# Shaping a minibinder for a GntR family regulator

The surface this minibinder covers is mostly helical, with hydrophobic side chains set among arginines and bordered by loops and strands. It belongs to a GntR family transcriptional regulator from Actinomycetota.

Target sequence: MVLRLDADAAIPLFEQLRAQLSVMVAVGRLEPGSRLPTVRYMATQLDLAPGTIARTYHELERDGVLEGRGRRGTFVVDEPAHSEPVQERRERTQTAAHRFAFELRQLGVGPETAREALDAAFRELEDSEMGSGA

Starting binder, 91 residues: MTEKEKFKKVFALTMQFIAEQKEEYPNHEEGQAWLSDLKEAVLSLEDSYDLSLLMHTYRVMSGELDEAVGEEALLEAIEATQEKIEEIANQ

The two are predicted to dock like this:
């Protein structure tokens, strides 16, 4: 697994890692159902504190990107298995949108730029599905 | 119990677990490395008062410790501490 972290960038390393892992899951480079490296192994490979990795995994679990399976470790959730009732899907969509808007507002990003970023993210997901032969 | 009080109790329990297992396995190099990494991660949370993250950190890294060491007594200690953490969290 290859990650590109830039200690000199304005964005903290934690946020860089979270974003890159999320993208890797979204584009299929981290396959659904696969096990992530241990916190300790990842920390060693990236030369980051173990707490930084643990926090990253925790945030991605809260995002619904990863799931913990107890002693078996941390896994990529399956995509696109969405069997939830329509009402739950609407509520989760609203929650995700509020989180997105809140995080971008904290960065000083306005709605127009936020919409452009969202559109780009969806295009990347479509490119990944075509590229991987999903 | 307030969330701050829960955090402090869980933090203390986790630190106690780490100290006890470091004493129990003084010559287990891989286990000592895992316990040191767990300690570092837990200490980084000391002023956060983020109970969810603390509980998650313990659960994940103690599971990695269990896998790496594989001793029955260690697993029992991990599970006993997890039970105490959950009891505090649910108060």

All structures and binding outcomes here are computed, not measured. The binder's helix 3 supplies most of the interface, helped by helices 2 and 4. Each round mutates the parent, meaning the best design so far, and mutated positions always belong to the binder.

1. What comes of Ser52→Tyr + Met61→Phe + Asp66→Trp? The variant is less likely to bind, by the model. Phe61 adds target Pro50 to its contact with target Val39, and Trp66 rests against target Arg71. However, Ser52's hydrogen bond to target His58 disappears, as does packing elsewhere on target Arg40 and Ala54, and these losses may outweigh the gains.

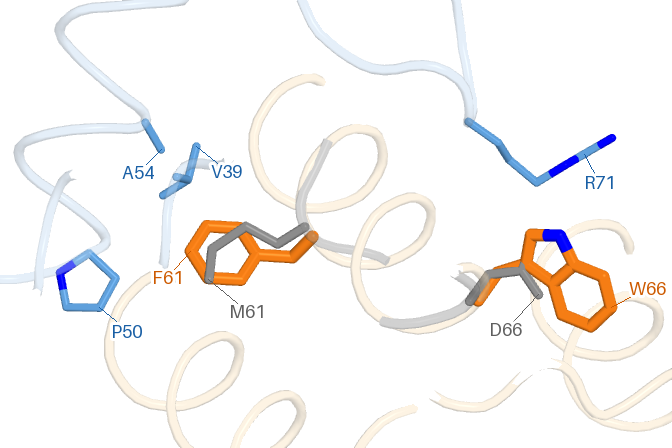
Met61→Phe + Asp66→Trp near target Val39, Pro50 and Arg71, with old side chains gray, new ones orange and target residues blue. Only one of the repeated predictions is pictured each time, with dashes for its possible hydrogen bonds; a bond that most other predictions lack is treated as absent in the text.

2. How does Ala33→Trp + Met61→Leu + Glu64→Leu fare? The model finds binding far less likely and cannot place the variant reliably. In the parent, Glu64 hydrogen-bonds to the backbone of target Val39 and Arg40. Leucine's side chain cannot do that, a plausible cause, though the other mutations may contribute.

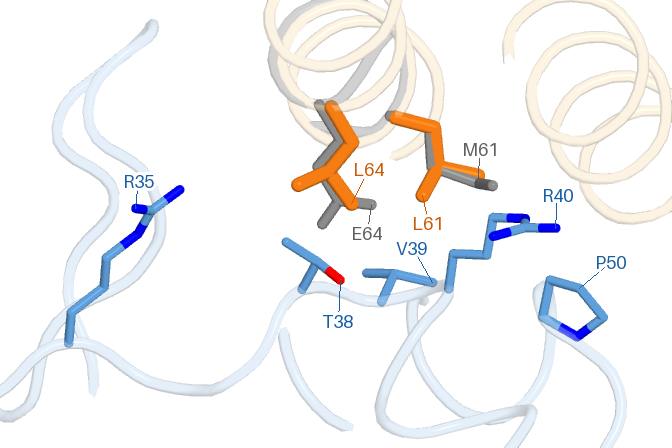
Glu64→Leu + Met61→Leu, overlaid on the parent's pose near target Thr38, Val39 and Arg40.

3. What about Asp37→Ile + His56→Tyr + Glu67→Asp? Binding is predicted to be less likely. Ile37 still lies against target Arg40 but gives up the salt bridge, and the shorter Asp67 loses the bridge to target Arg35. Tyr56 hydrogen-bonds to target Thr74 in place of Glu61. A new bridge from binder Asp50 to target Arg62 apparently does not compensate.

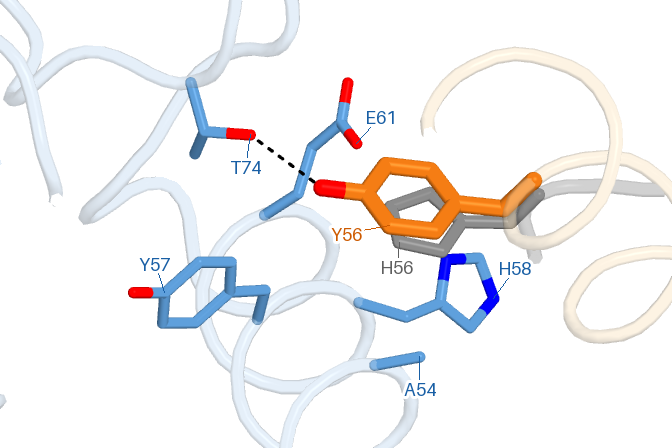
His56→Tyr beside target Tyr57, His58, Glu61 and Thr74.

4. Where does Trp34→Tyr + Ala41→His + Leu53→Val lead? To a design far less likely to bind, by the model, with no dependable pose. Smaller side chains replace Trp34, which lay against target Arg40, and Leu53, which met target Arg55 and His58. Histidine at 41 may also crowd target Pro50 and Gly51.

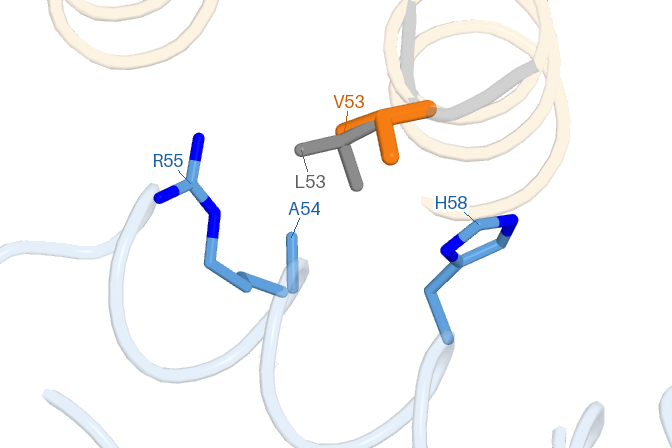
Leu53→Val, overlaid on the parent's pose near target Ala54, Arg55 and His58.

5. Does Glu40→Arg + Ala41→Asn help? No, the computed chance of binding falls sharply, and the binder's placement becomes uncertain. Both original residues only graze target Pro50, so their contacts explain little. Swapping a negative charge for a positive one may suit this arginine-rich surface poorly.

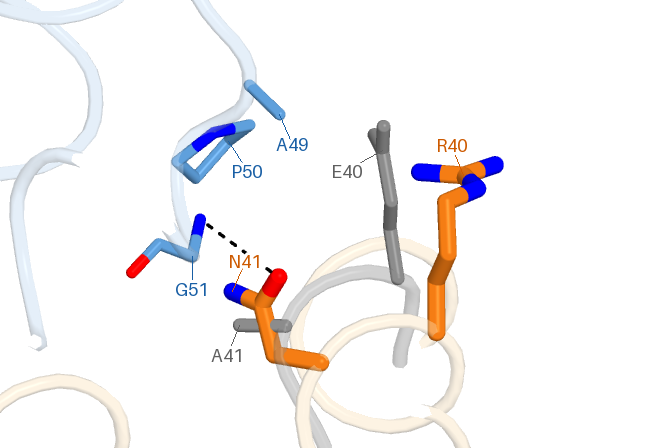
Glu40→Arg + Ala41→Asn near target Ala49, Pro50 and Gly51.

6. What does Phe11→Tyr + Trp34→His do? It makes the design more likely to bind, by the model, and both mutations enter the new parent. His34 lies against target Arg40 as tryptophan did, while position 11, in helix 1, has no lasting target contact before or after. The contacts do not explain the gain, and neither mutation can be credited alone.

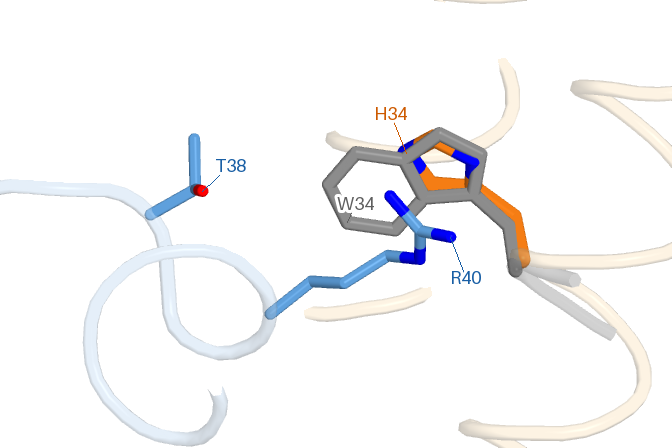
Trp34→His beside target Thr38 and Arg40.

7. How does His56→Phe + Leu65→Ala compare? The model rates it far less likely to bind and settles on no complex. Phenylalanine cannot make His56's hydrogen bond to target Glu61. Leu65 has no steady hold on the target, but it may support the binder's own fold. This round cannot separate those effects.

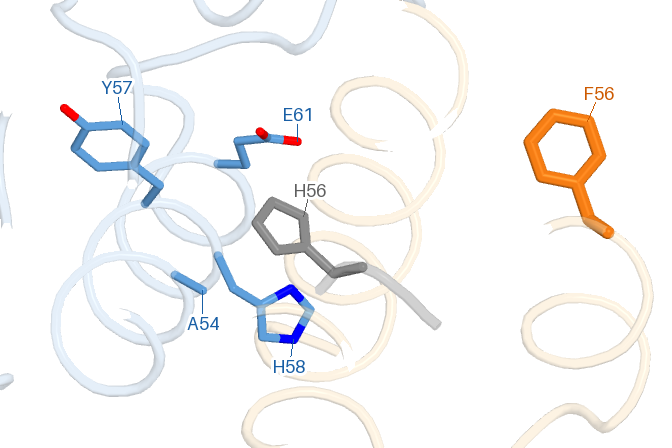
His56→Phe, overlaid on the parent's pose near target Tyr57, His58 and Glu61.

8. What follows from Val60→Met + Gly63→Arg? Binding becomes much less likely in the model. Val60 only skimmed the target, whereas Met60 presses against target Val39, Ala54 and Tyr57, and Arg63 hydrogen-bonds to the backbone of target Gly70. These gains leave the drop unexplained, a reminder that added contact need not improve a design.

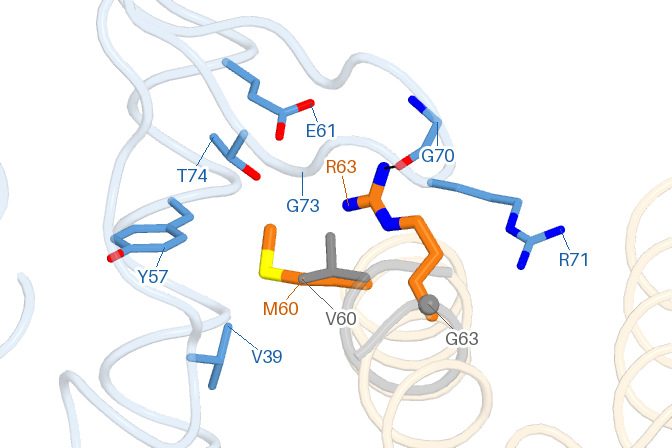
Val60→Met + Gly63→Arg near target Val39, Tyr57, Gly70 and Arg71.

9. Does Glu67→Asp + Glu79→Trp help? No, this variant is less likely to bind, by the model. Asp67 again loses the salt bridge to target Arg35, suggesting that reach matters as well as charge. Glu79 only brushes target Arg71 in this parent, and Trp79 finds no stable partner. Binder Asp37 also stops packing against target Arg40.

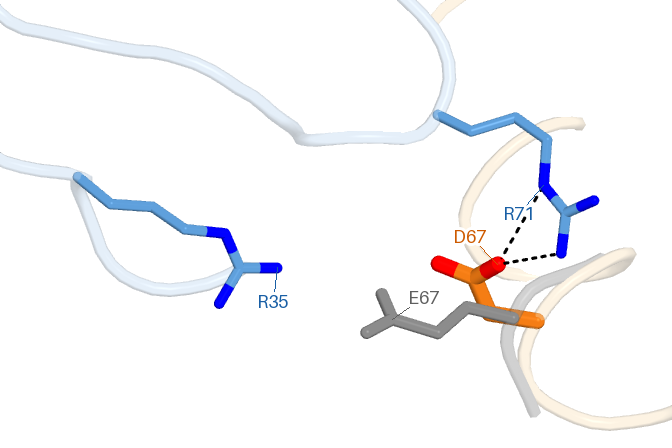
Glu67→Asp with target Arg35 and Arg71.

10. What happens with Tyr11→Phe + His56→Tyr? The predicted likelihood of binding drops steeply, and no trustworthy pose emerges. Tyrosine may fit less well than histidine against target Tyr57 and His58, yet it kept those contacts in round 3. Undoing the mutation at position 11 may therefore share the blame.

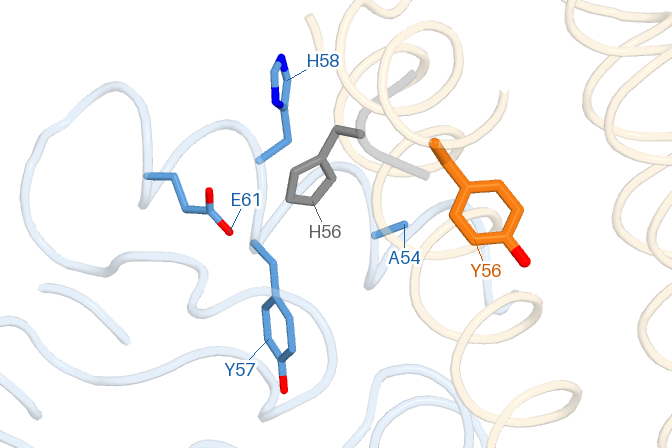
His56→Tyr, overlaid on the parent's pose near target Tyr57, His58 and Glu61.

11. How does Ala41→Leu + Leu53→His + Val60→Trp turn out? It is far less likely to bind, according to the model, which leaves its position unresolved. Ala41 sits against target Pro50 in this parent and Val60 is close to target Val39, so larger residues may not fit. Histidine also brings polarity where Leu53 met target Arg55 and His58.

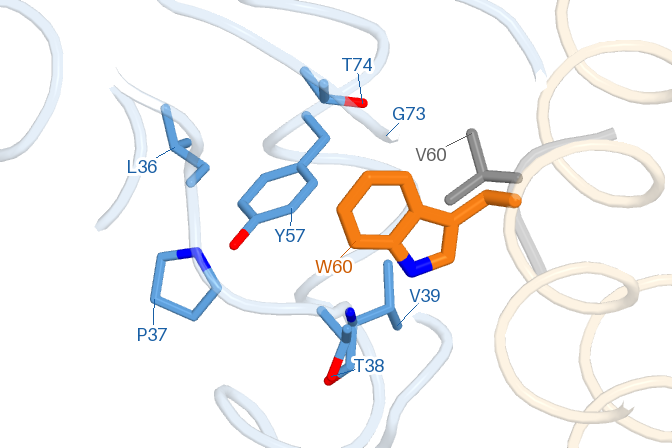
Val60→Trp near target Val39, Tyr57 and Thr74.

12. What about Glu40→Leu + Ala41→His + His56→Met? By the model, binding is much less likely, with no reliable arrangement of the chains. Glu40 and Ala41 both rested on target Pro50, where histidine may be too bulky. Methionine also removes the ring that lay against target Tyr57 and His58.

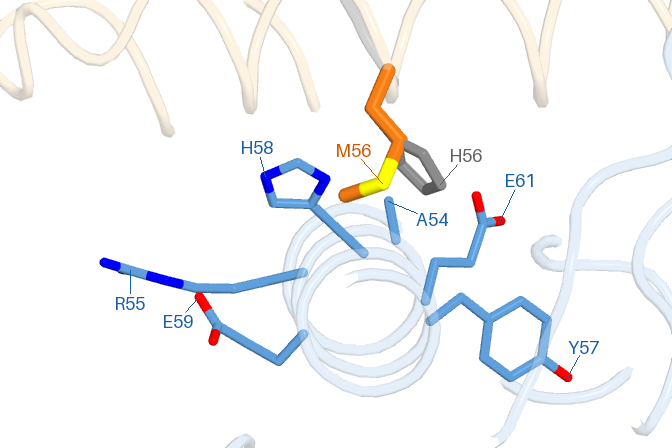
His56→Met, overlaid on the parent's pose near target Tyr57, His58 and Glu61.

13. Where does Lys9→Ala + Ser44→Glu + His56→Phe lead? The model finds this design more likely to bind, and it becomes the parent. Phe56 gives up the hydrogen bond to target Glu61 but packs against that residue and target Tyr57 and His58, whose rings plausibly suit an aromatic partner. Glu44 grazes target Gly51 and Thr52, and position 9 stays out of steady contact. Credit cannot be divided, but Phe56 is tolerated here, which casts suspicion on Leu65→Ala in round 7.

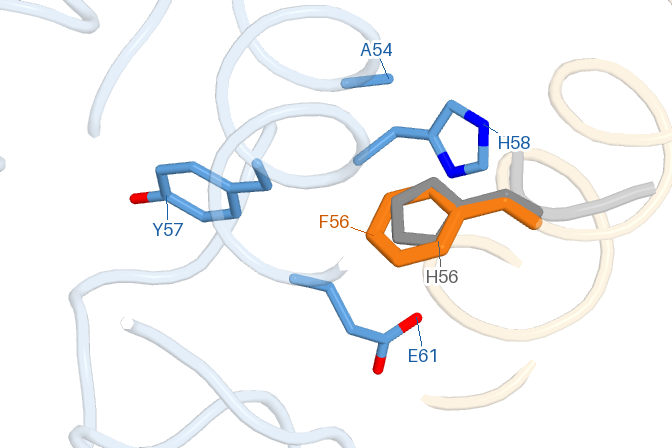
His56→Phe beside target Ala54, Tyr57, His58 and Glu61.

14. What comes of Leu53→Trp + Glu64→Ser? The result is far less likely to bind, by the model, and cannot be placed with confidence. Serine is probably too short to reach the backbone of target Val39 and Arg40 as Glu64 does. Tryptophan may also overfill leucine's place beside target Arg55 and His58.

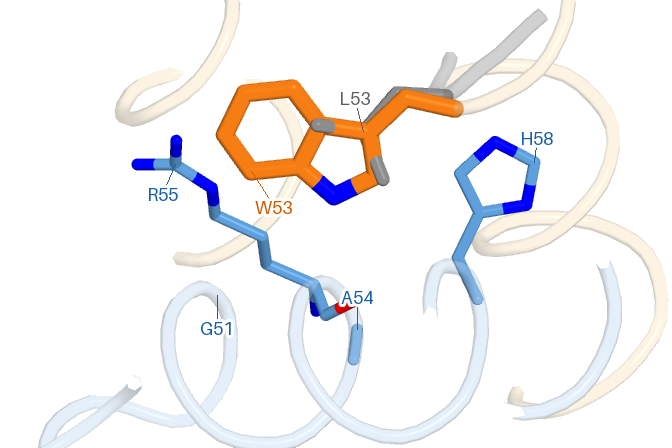
Leu53→Trp near target Gly51, Ala54, Arg55 and His58.

15. How does Ser52→Asp + Glu67→Asp + Leu75→Asn fare? The model considers it about as likely to bind as the parent, which stays. The hydrogen bond to target His58 and the salt bridge to target Arg35 vanish, and Asn75 only brushes target Arg71, where leucine packed. A new salt bridge from binder Asp66 to that arginine may offset the losses.

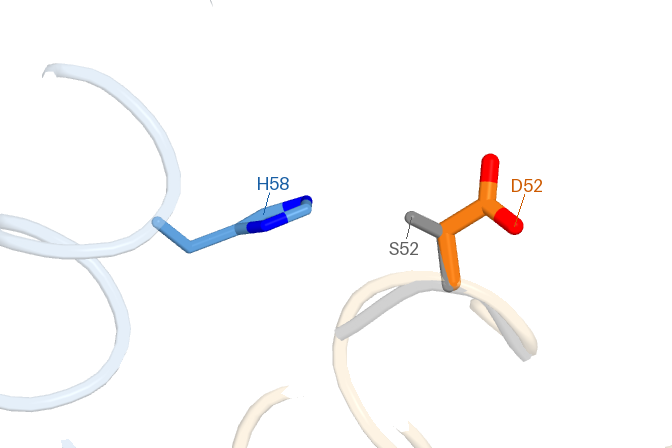
Ser52→Asp beside target His58.

16. What does Phe7→His + Asn27→Glu do? It leaves the predicted chance of binding essentially unchanged, so the parent is kept. Neither position 7, in helix 1, nor position 27, in a loop, holds a target contact before or after. The bridge from binder Asp66 to target Arg71 appears here too, without evident benefit.

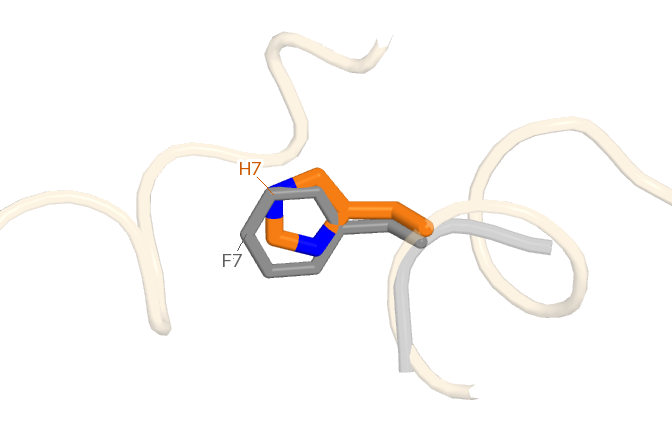
Phe7→His, with no target residue near enough to draw.

17. What follows from Leu53→Met + Thr57→Leu + Glu64→Trp? Binding is far less likely, by the model, and no convincing complex forms. Tryptophan lacks the carboxylate with which Glu64 engages the target's backbone. Met53 may also disturb the fit against target Arg55 and His58, while Leu57 adds bulk near target Ala54.

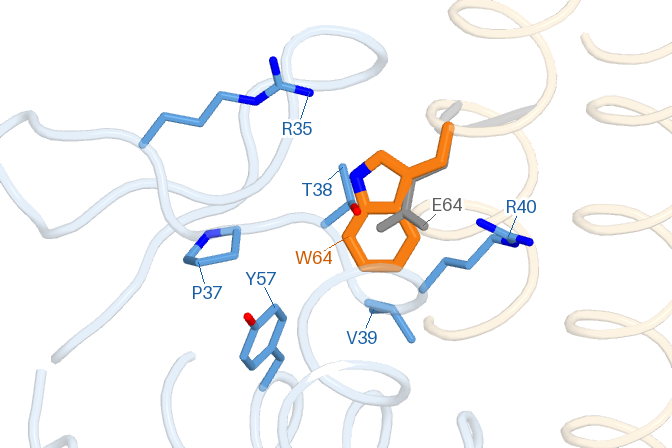
Glu64→Trp, overlaid on the parent's pose near target Thr38, Val39 and Arg40.

The best design comes from round 13 and carries Lys9→Ala + Phe11→Tyr + Trp34→His + Ser44→Glu + His56→Phe. By the model, it is far more likely to bind than the starting design, and its interface is predicted with confidence.

Final sequence: MTEKEKFKAVYALTMQFIAEQKEEYPNHEEGQAHLSDLKEAVLELEDSYDLSLLMFTYRVMSGELDEAVGEEALLEAIEATQEKIEEIANQ

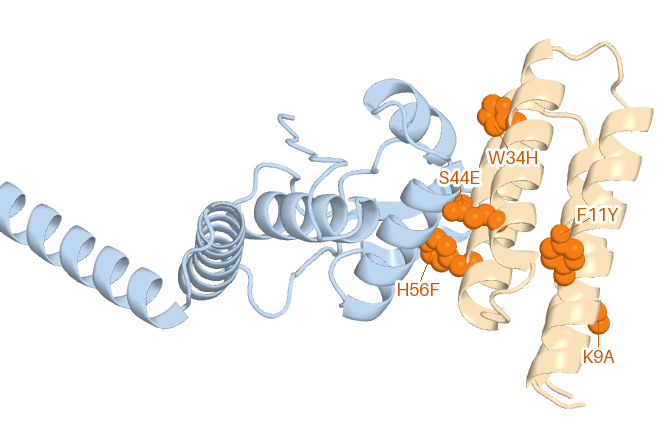
The whole final complex, with the target pale blue, the binder pale orange and side chains that differ from the start as orange spheres.

For this target, the predictions favor a binder whose helix 3 carries a medium-sized hydrophobic Leu53 against target Arg55 and His58, an aromatic Phe56 against target Tyr57 and His58, and a flexible, nonpolar Met61 against target Val39. Binder Ser52 hydrogen-bonds to target His58, and binder Glu64 to the backbone of target Val39 and Arg40. Every variant that replaces Leu53 or Glu64 fares far worse, though always with other mutations present.

Around that center, the predictions favor complementary charges. Binder Asp37, Glu67 and Glu79 pair with target Arg40, Arg35 and Arg71, respectively, and binder Arg59 pairs with target Glu61. On helix 2, the ring of binder His34 rests on target Arg40, and binder Glu40 on target Pro50.

The predictions argue against enlarging binder Ala41 or Val60, giving up salt bridges without adequate replacement, and probably trimming binder Leu65. These cautions are inferences from combined mutations. Both improvements include a mutation with no steady target contact, so positions outside the interface deserve attention too.